Designing a minibinder for an SRPBCC family protein

A tryptophan sits on a strand of our target, an SRPBCC family protein from Nocardioidaceae, in a site it shares with leucines, a proline and a glycine-rich turn. Facing it is a helical binder of 63 residues.

Target: MPVVDRRVVLPAPAAQVWARATTPEGVTFELAPWLSMTVPPGLRGKTLADADGVVGRPLGKAWVLLGGALPVEFDDMTIVEIGDLCFHERSRMLTLGRWEHQRAVRPLTDDACELRDVLTFSVRPGLAAVPGVDGITTRIVDALFAHRHRRLAAAYPRG

Starting binder: DSLGKRYFLWSLFRLSLRLMKKEAKNDPKAKKKYKEYERLYKERKNPAKLARIGRKFFREFFR

The predicted pose of the binder on its target:
Amino acid sequence: MPVVDRRVVLPAPAAQVWARATTPEGVTFELAPWLSMTVPPGLRGKTLADADGVVGRPLGKAWVLLGGALPVEFDDMTIVEIGDLCFHERSRMLTLGRWEHQRAVRPLTDDACELRDVLTFSVRPGLAAVPGVDGITTRIVDALFAHRHRRLAAAYPRG
Amino acid sequence: DSLGKRYFLWSLFRLSLRLMKKEAKNDPKAKKKYKEYERLYKERKNPAKLARIGRKFFREFFR
Repeated sequence: MPVVDRRVVLPAPAAQVWARATTPEGVTFELAPWLSMTVPPGLRGKTLADADGVVGRPLGKAWVLLGGALPVEFDDMTIVEIGDLCFHERSRMLTLGRWEHQRAVRPLTDDACELRDVLTFSVRPGLAAVPGVDGITTRIVDALFAHRHRRLAAAYPRG
Repeated sequence: DSLGKRYFLWSLFRLSLRLMKKEAKNDPKAKKKYKEYERLYKERKNPAKLARIGRKFFREFFR
């Protein structure tokens, strides 16, 4: 089972980082400039902080857009668990058979935190027989979250 | 190759068209933009304009 596990230390309070990361604007900021994500129907007018009533239910398709213009993937997220500064989601996806995303923000000091993303995924069974597909998919997911972590670091510059 | 990239690009425009059509069923403002997009899509000549219209559509109706 392919896994990507990445961490970044951010010079900002954990609660601040978490609050932003749970908004649609925060997610799109992490994906910019090449990608953005639409708001799923189950979260319209809401944030993940407001989603306690929807734990365990699919939220509907959030489309991943290239250049804001071209849908290249969807993420139909189900929140498995949401806790203090952490979440675990499982998603139905267009191109993958399995997608799980765990994010946690751990305080290091009052003004610094560690954000960790763990992605567990597999290609659809019809693609699983293609040689090298797991390696390529893992490289893509790893590059995506490396980019997201660079964006987060840029959002919280050291003073 | 360039032929594969062209087929892939136009398949993304087709997916955009399908999403816009769904939105157009429930919103007259969306219907007007969908019809403009559909006309340009059928022409297959101006992908930059299609992308620009699509970007405005997603910004306005998928929020």

Every structure and outcome here is computed, and none has experimental support.

At the start, the binder's first helix lays Leu12, Phe13, Leu15 and Leu19 across the target's Trp63, Leu70, Pro71 and Val72. Its third helix brings Arg55, Phe58 and Phe62 to the target's turn and nearby residues, including Leu65 and Thr38. Every replacement is in the binder, and each mutant is made from and compared with the current lead, initially this design.

1. Does changing phenylalanine 13 to isoleucine and leucine 15 to arginine make binding more or less avid? Prediction: far less avid. Phe13 rested on the target's Leu70, and Leu15 on its Trp63 and Pro71. The mutant has no reliable modelled placement, and we cannot tell which replacement is responsible.

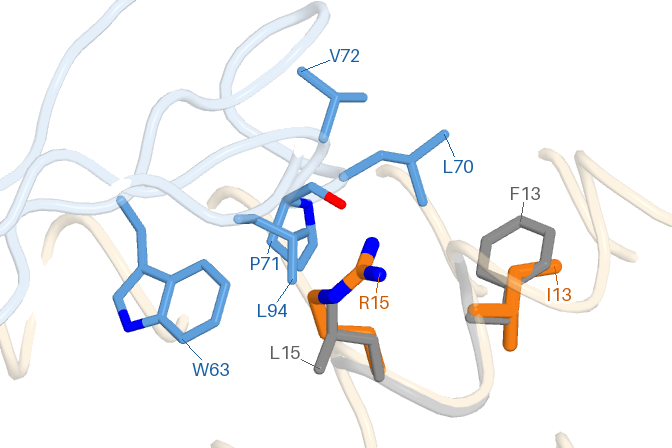
Arg15 and Ile13 laid onto the earlier pose near the target's Trp63, Leu70 and Pro71, with old side chains gray, new ones orange and target residues blue. Each close-up shows one of several predicted models, with close polar atoms joined by dashes; the text goes by what most predictions agree on, which may be fewer bonds.

2. Would you expect leucine 19 to isoleucine to loosen the binder's hold? Prediction: no, it tightens. Both isomers lie against the target's Trp63 and Pro71, so the contacts leave the gain unexplained, though isoleucine's shape may suit those rings better. This mutant becomes the current lead.

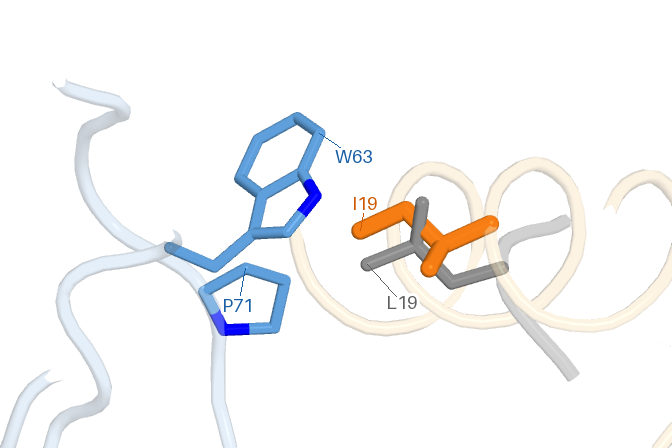
Leucine 19 to isoleucine beside the target's Trp63 and Pro71.

3. Do leucine 15 to alanine and arginine 55 to serine give the target a stronger partner? Prediction: no, a much weaker one. Leu15 covered the target's Trp63 and Pro71, while Arg55 hydrogen-bonded to its Gly67 backbone and leaned on Gly68 and Ala69. No convincing complex emerges. Shortening both side chains probably strips support from both helices, but their shares are unknown.

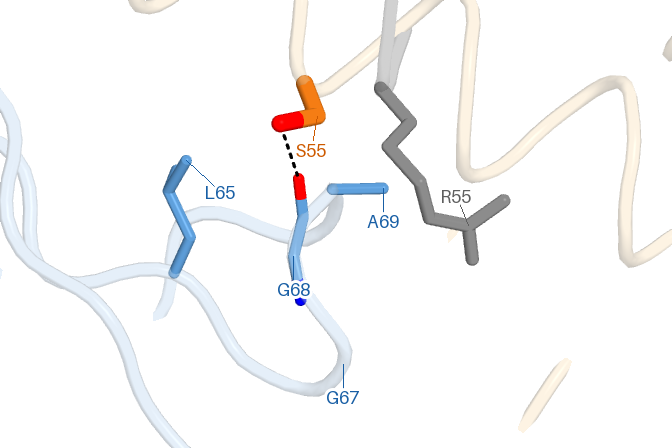
Arginine 55 to serine by the target's Gly67, Gly68 and Ala69.

4. Should we expect leucine 12 to valine to boost binding? Prediction: no, a decline. Valine keeps leucine's contact with the target's Leu70 and even adds Pro71, so contacts alone do not explain it. Valine branches close to the backbone and may sit less comfortably in the helix.

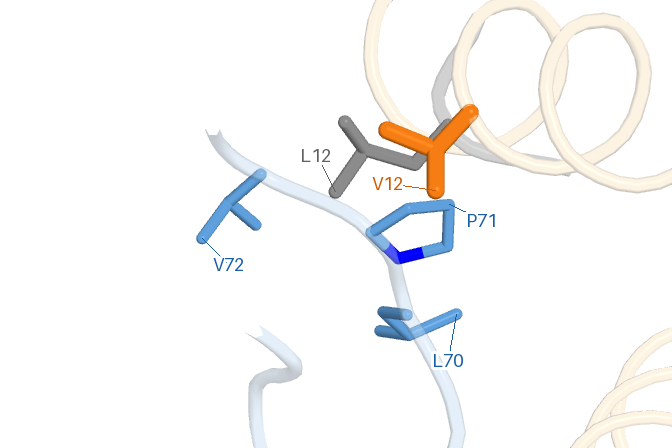
Leucine 12 to valine near the target's Leu70, Pro71 and Val72.

5. Does leucine 9 to isoleucine make a stronger or a weaker candidate? Prediction: neither, it seems equivalent. Leu9 only grazed the target's Leu70, and isoleucine makes no lasting contact, suggesting there was little to lose at this edge. We keep leucine.

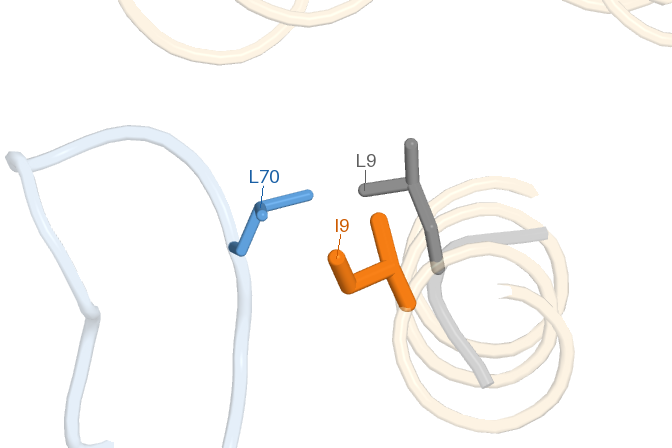
Leucine 9 to isoleucine near the target's Leu70.

6. Is binding less or more avid with phenylalanine 13 to proline? Prediction: far less avid. The ring that met the target's Leu70 is gone, and the mutant finds no dependable pose. Proline lacks the backbone hydrogen a helix needs, so it may also distort the neighbouring contact positions.

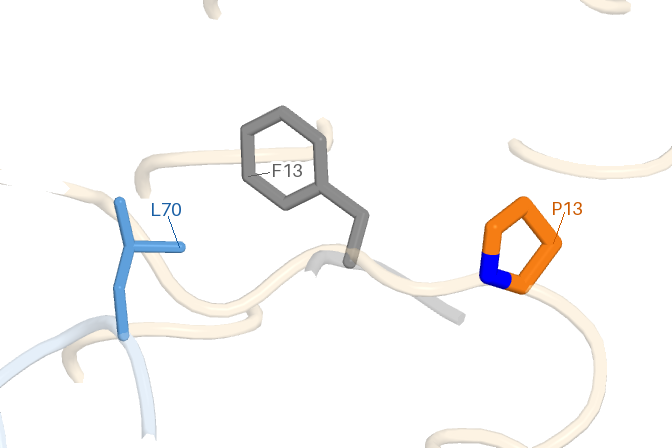
Phenylalanine 13 to proline, laid onto the earlier pose by the target's Leu70.

7. Would phenylalanine 62 to methionine loosen the hold? Prediction: no, it tightens. Methionine retains the contact with the target's Thr38 and the backbone-to-backbone hydrogen bond with Val39, but gives up Trp63. Elsewhere, the binder's Leu9 settles on Leu70 and its Phe58 leaves Pro71. These exchanges offer no clear explanation, though a flexible side chain may seat the helix end more easily. Met62 joins the current lead.

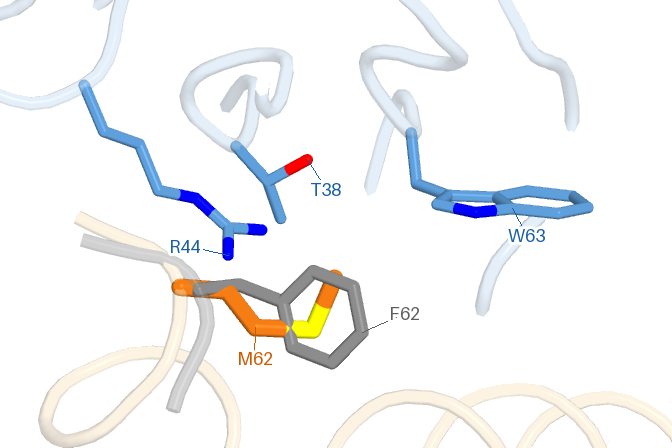
Phenylalanine 62 to methionine among the target's Thr38, Arg44 and Trp63.

8. Does alanine 51 to phenylalanine give the target a stronger partner? Prediction: no, a roughly equivalent one. Alanine just brushed the target's Ala69, whereas the ring reaches Gly67, Ala69 and Leu70. However, the binder's Arg55 loses its hydrogen bond to Gly67, and the two effects may cancel. Alanine stays.

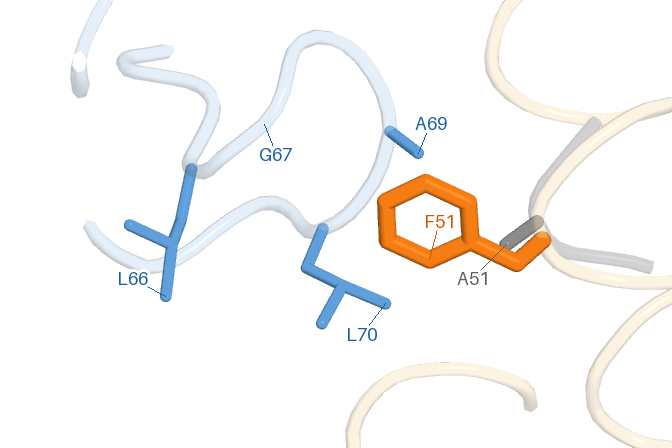
Alanine 51 to phenylalanine by the target's Gly67, Ala69 and Leu70.

9. Is a boost likely from arginine 55 to glutamate? Prediction: no, a steep decline, with no trustworthy pose. Arginine lay along the target's Gly68 and Ala69 and bonded to the Gly67 backbone. Glutamate is shorter, negatively charged and unable to donate that bond, which probably makes it a poor match for a turn presenting carbonyl oxygens.

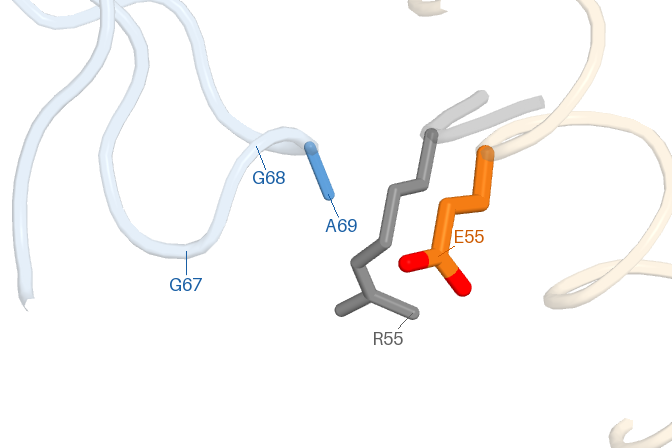
Arginine 55 to glutamate, laid onto the earlier pose by the target's Gly67, Gly68 and Ala69.

10. Would leucine 12 to proline be a stronger or a weaker candidate? Prediction: weaker, it seems. Proline still touches the target's Leu70, but the binder's Leu9 loses that contact. Like valine, proline is smaller than leucine and less suited to a helix, so either property could matter here.

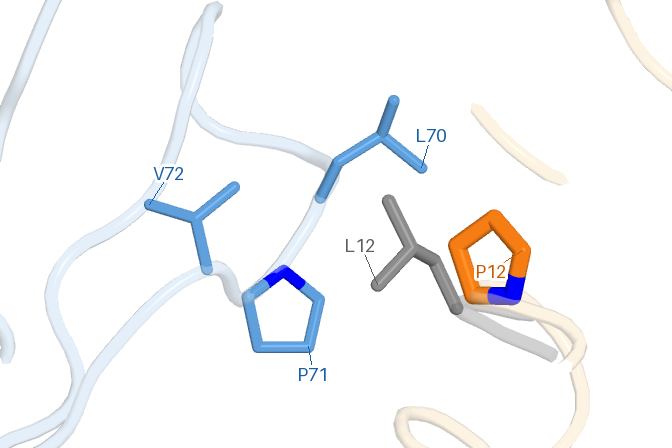
Leucine 12 to proline near the target's Leu70, Pro71 and Val72.

11. Does leucine 15 to arginine bind less or more avidly? Prediction: more avidly. Arginine preserves the packing against the target's Trp63 and Pro71 and adds a hydrogen bond to the Pro71 backbone, while the binder's Ser16 gains one to the Ala69 backbone. A long side chain with a polar tip seems to serve both purposes, and Arg15 enters the current lead. This casts suspicion on Ile13 in the first mutant, although positions 19 and 62 have also changed since then.

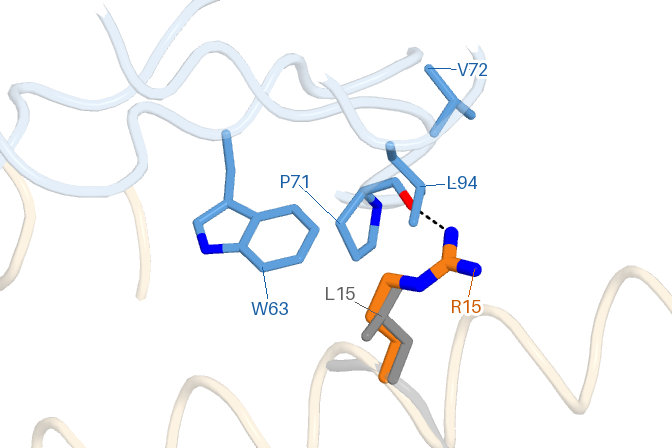
Leucine 15 to arginine beside the target's Trp63, Pro71 and Val72.

12. Would you expect phenylalanine 58 to arginine to loosen the hold? Prediction: yes, severely. Phe58 lay on the target's Leu65 and Ala69, and the mutant cannot be placed with confidence. Those nonpolar side chains presumably offer a charge nothing in return for the water it must shed.

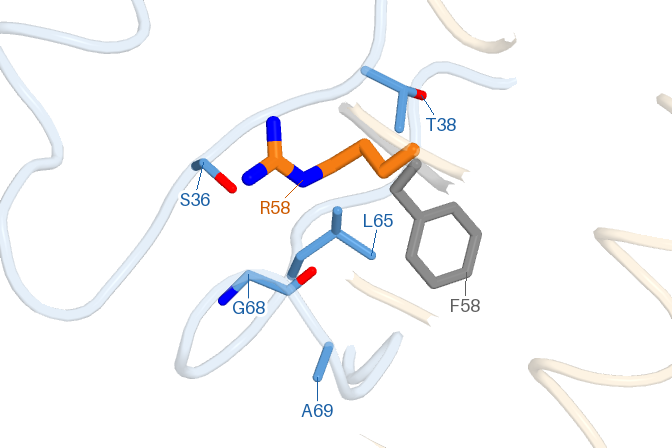
Phenylalanine 58 to arginine, laid onto the earlier pose near the target's Leu65 and Ala69.

13. Do arginine 15 to histidine and methionine 62 to alanine make a stronger partner? Prediction: no, a far weaker one. The binder shifts. His15 keeps the target's Pro71 and its backbone bond but trades Trp63 for Leu70, and Ala62 leaves Thr38 and Val39 for Trp63. The binder's Leu9 and Phe13 lose Leu70, and its Ser16 loses the Ala69 bond. New contacts, including a salt bridge from the binder's Glu23 to the target's Lys61, apparently cannot compensate. Neither replacement can be singled out.

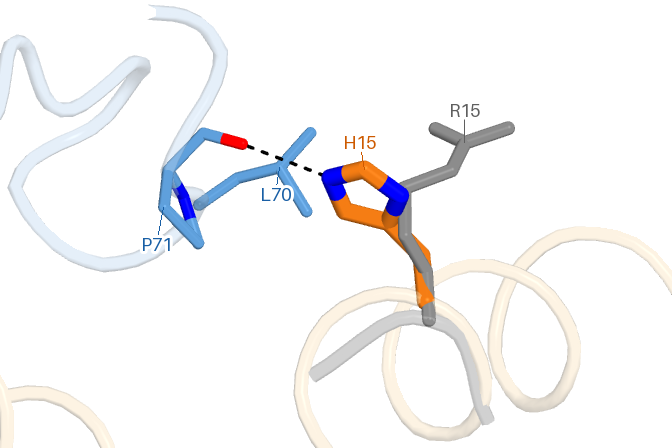
Arginine 15 to histidine by the target's Leu70 and Pro71, with the old binder laid onto the new pose.

14. Should serine 16 to alanine and arginine 63 to methionine boost binding? Prediction: yes, a boost is likely. Ala16 stays against the target's Pro71 but forfeits the Ala69 hydrogen bond, and the binder's Arg55 also loses touch with Ala69. At the binder's tail, arginine hardly reached the target's Val39, whereas methionine nestles against Met37 and Thr38. Better nonpolar packing or alanine's preference for helices could be responsible. Both replacements go forward.

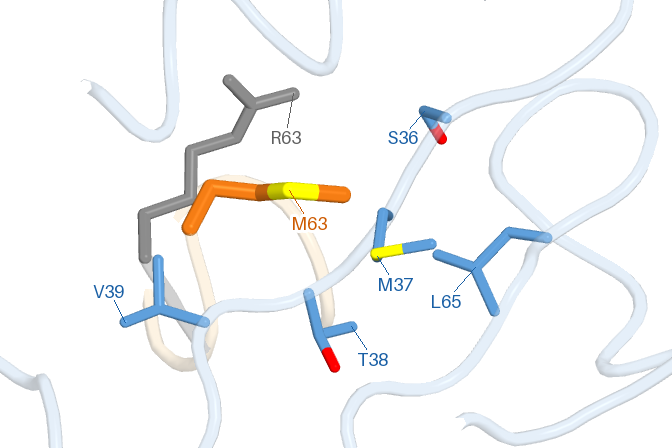
Arginine 63 to methionine near the target's Met37, Thr38 and Val39.

15. Do phenylalanine 13 to leucine and lysine 56 to glutamine make a stronger or a weaker candidate? Prediction: neither, they seem equivalent. Leu13 takes over the contact with the target's Leu70, and the binder's Leu12 picks up Val72. Position 56 makes no persistent contact either way. An aromatic ring at 13 thus appears dispensable, but the current lead stands.

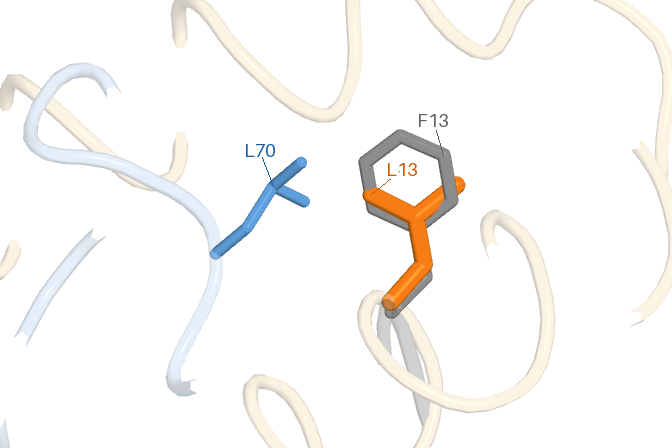
Phenylalanine 13 to leucine against the target's Leu70.

16. In this background, does alanine 51 to phenylalanine bind less or more avidly? Prediction: about equally. A glancing touch on the target's Ala69 again becomes packing on Gly67, Ala69 and Leu70, and the binder's Leu12 gains Val72. Again its Arg55 loses the Gly67 bond, suggesting the same trade. We retain alanine.

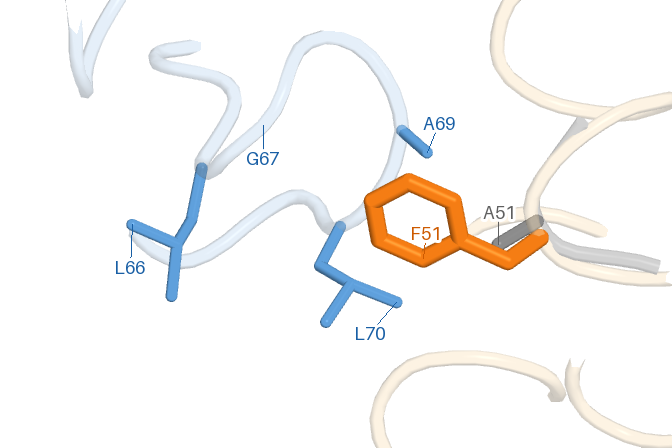
Alanine 51 to phenylalanine beside the target's Gly67, Ala69 and Leu70.

The best design is mutant 14, carrying Arg15, Ala16, Ile19, Met62 and Met63. It is predicted to bind far better than the start, with a confidently modelled interface that also includes a salt bridge between the binder's Glu23 and the target's Arg44.

Final binder: DSLGKRYFLWSLFRRALRIMKKEAKNDPKAKKKYKEYERLYKERKNPAKLARIGRKFFREFMM

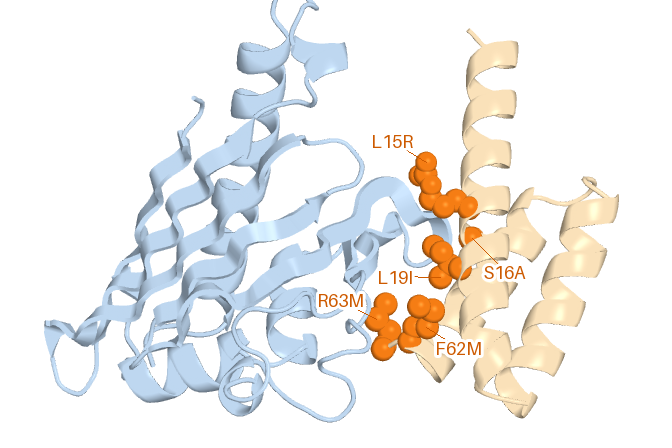
The final complex, with the target pale blue, the binder pale orange and side chains that differ from the start as orange spheres.

So what does this target want? On the binder's first helix, the predictions favor nonpolar cover for the target's Leu70: leucine at 12, and phenylalanine or leucine at 13. Over the target's Trp63 and Pro71, they favor isoleucine at 19 and arginine at 15, which both packs and reaches the backbone.

On the third helix, they favor arginine at 55 by the target's glycine turn, phenylalanine at 58 against its Leu65 and Ala69, and methionine at 62 against its Thr38. Alanine at 16 and methionine at 63 are favored as a pair, while extra bulk at 51 brings no predicted gain.

They argue against proline at 12 or 13, valine at 12, glutamate at 55 and arginine at 58, and against shrinking 15 together with 55 or 62. Isoleucine at 13 remains suspect, though it was never tried alone.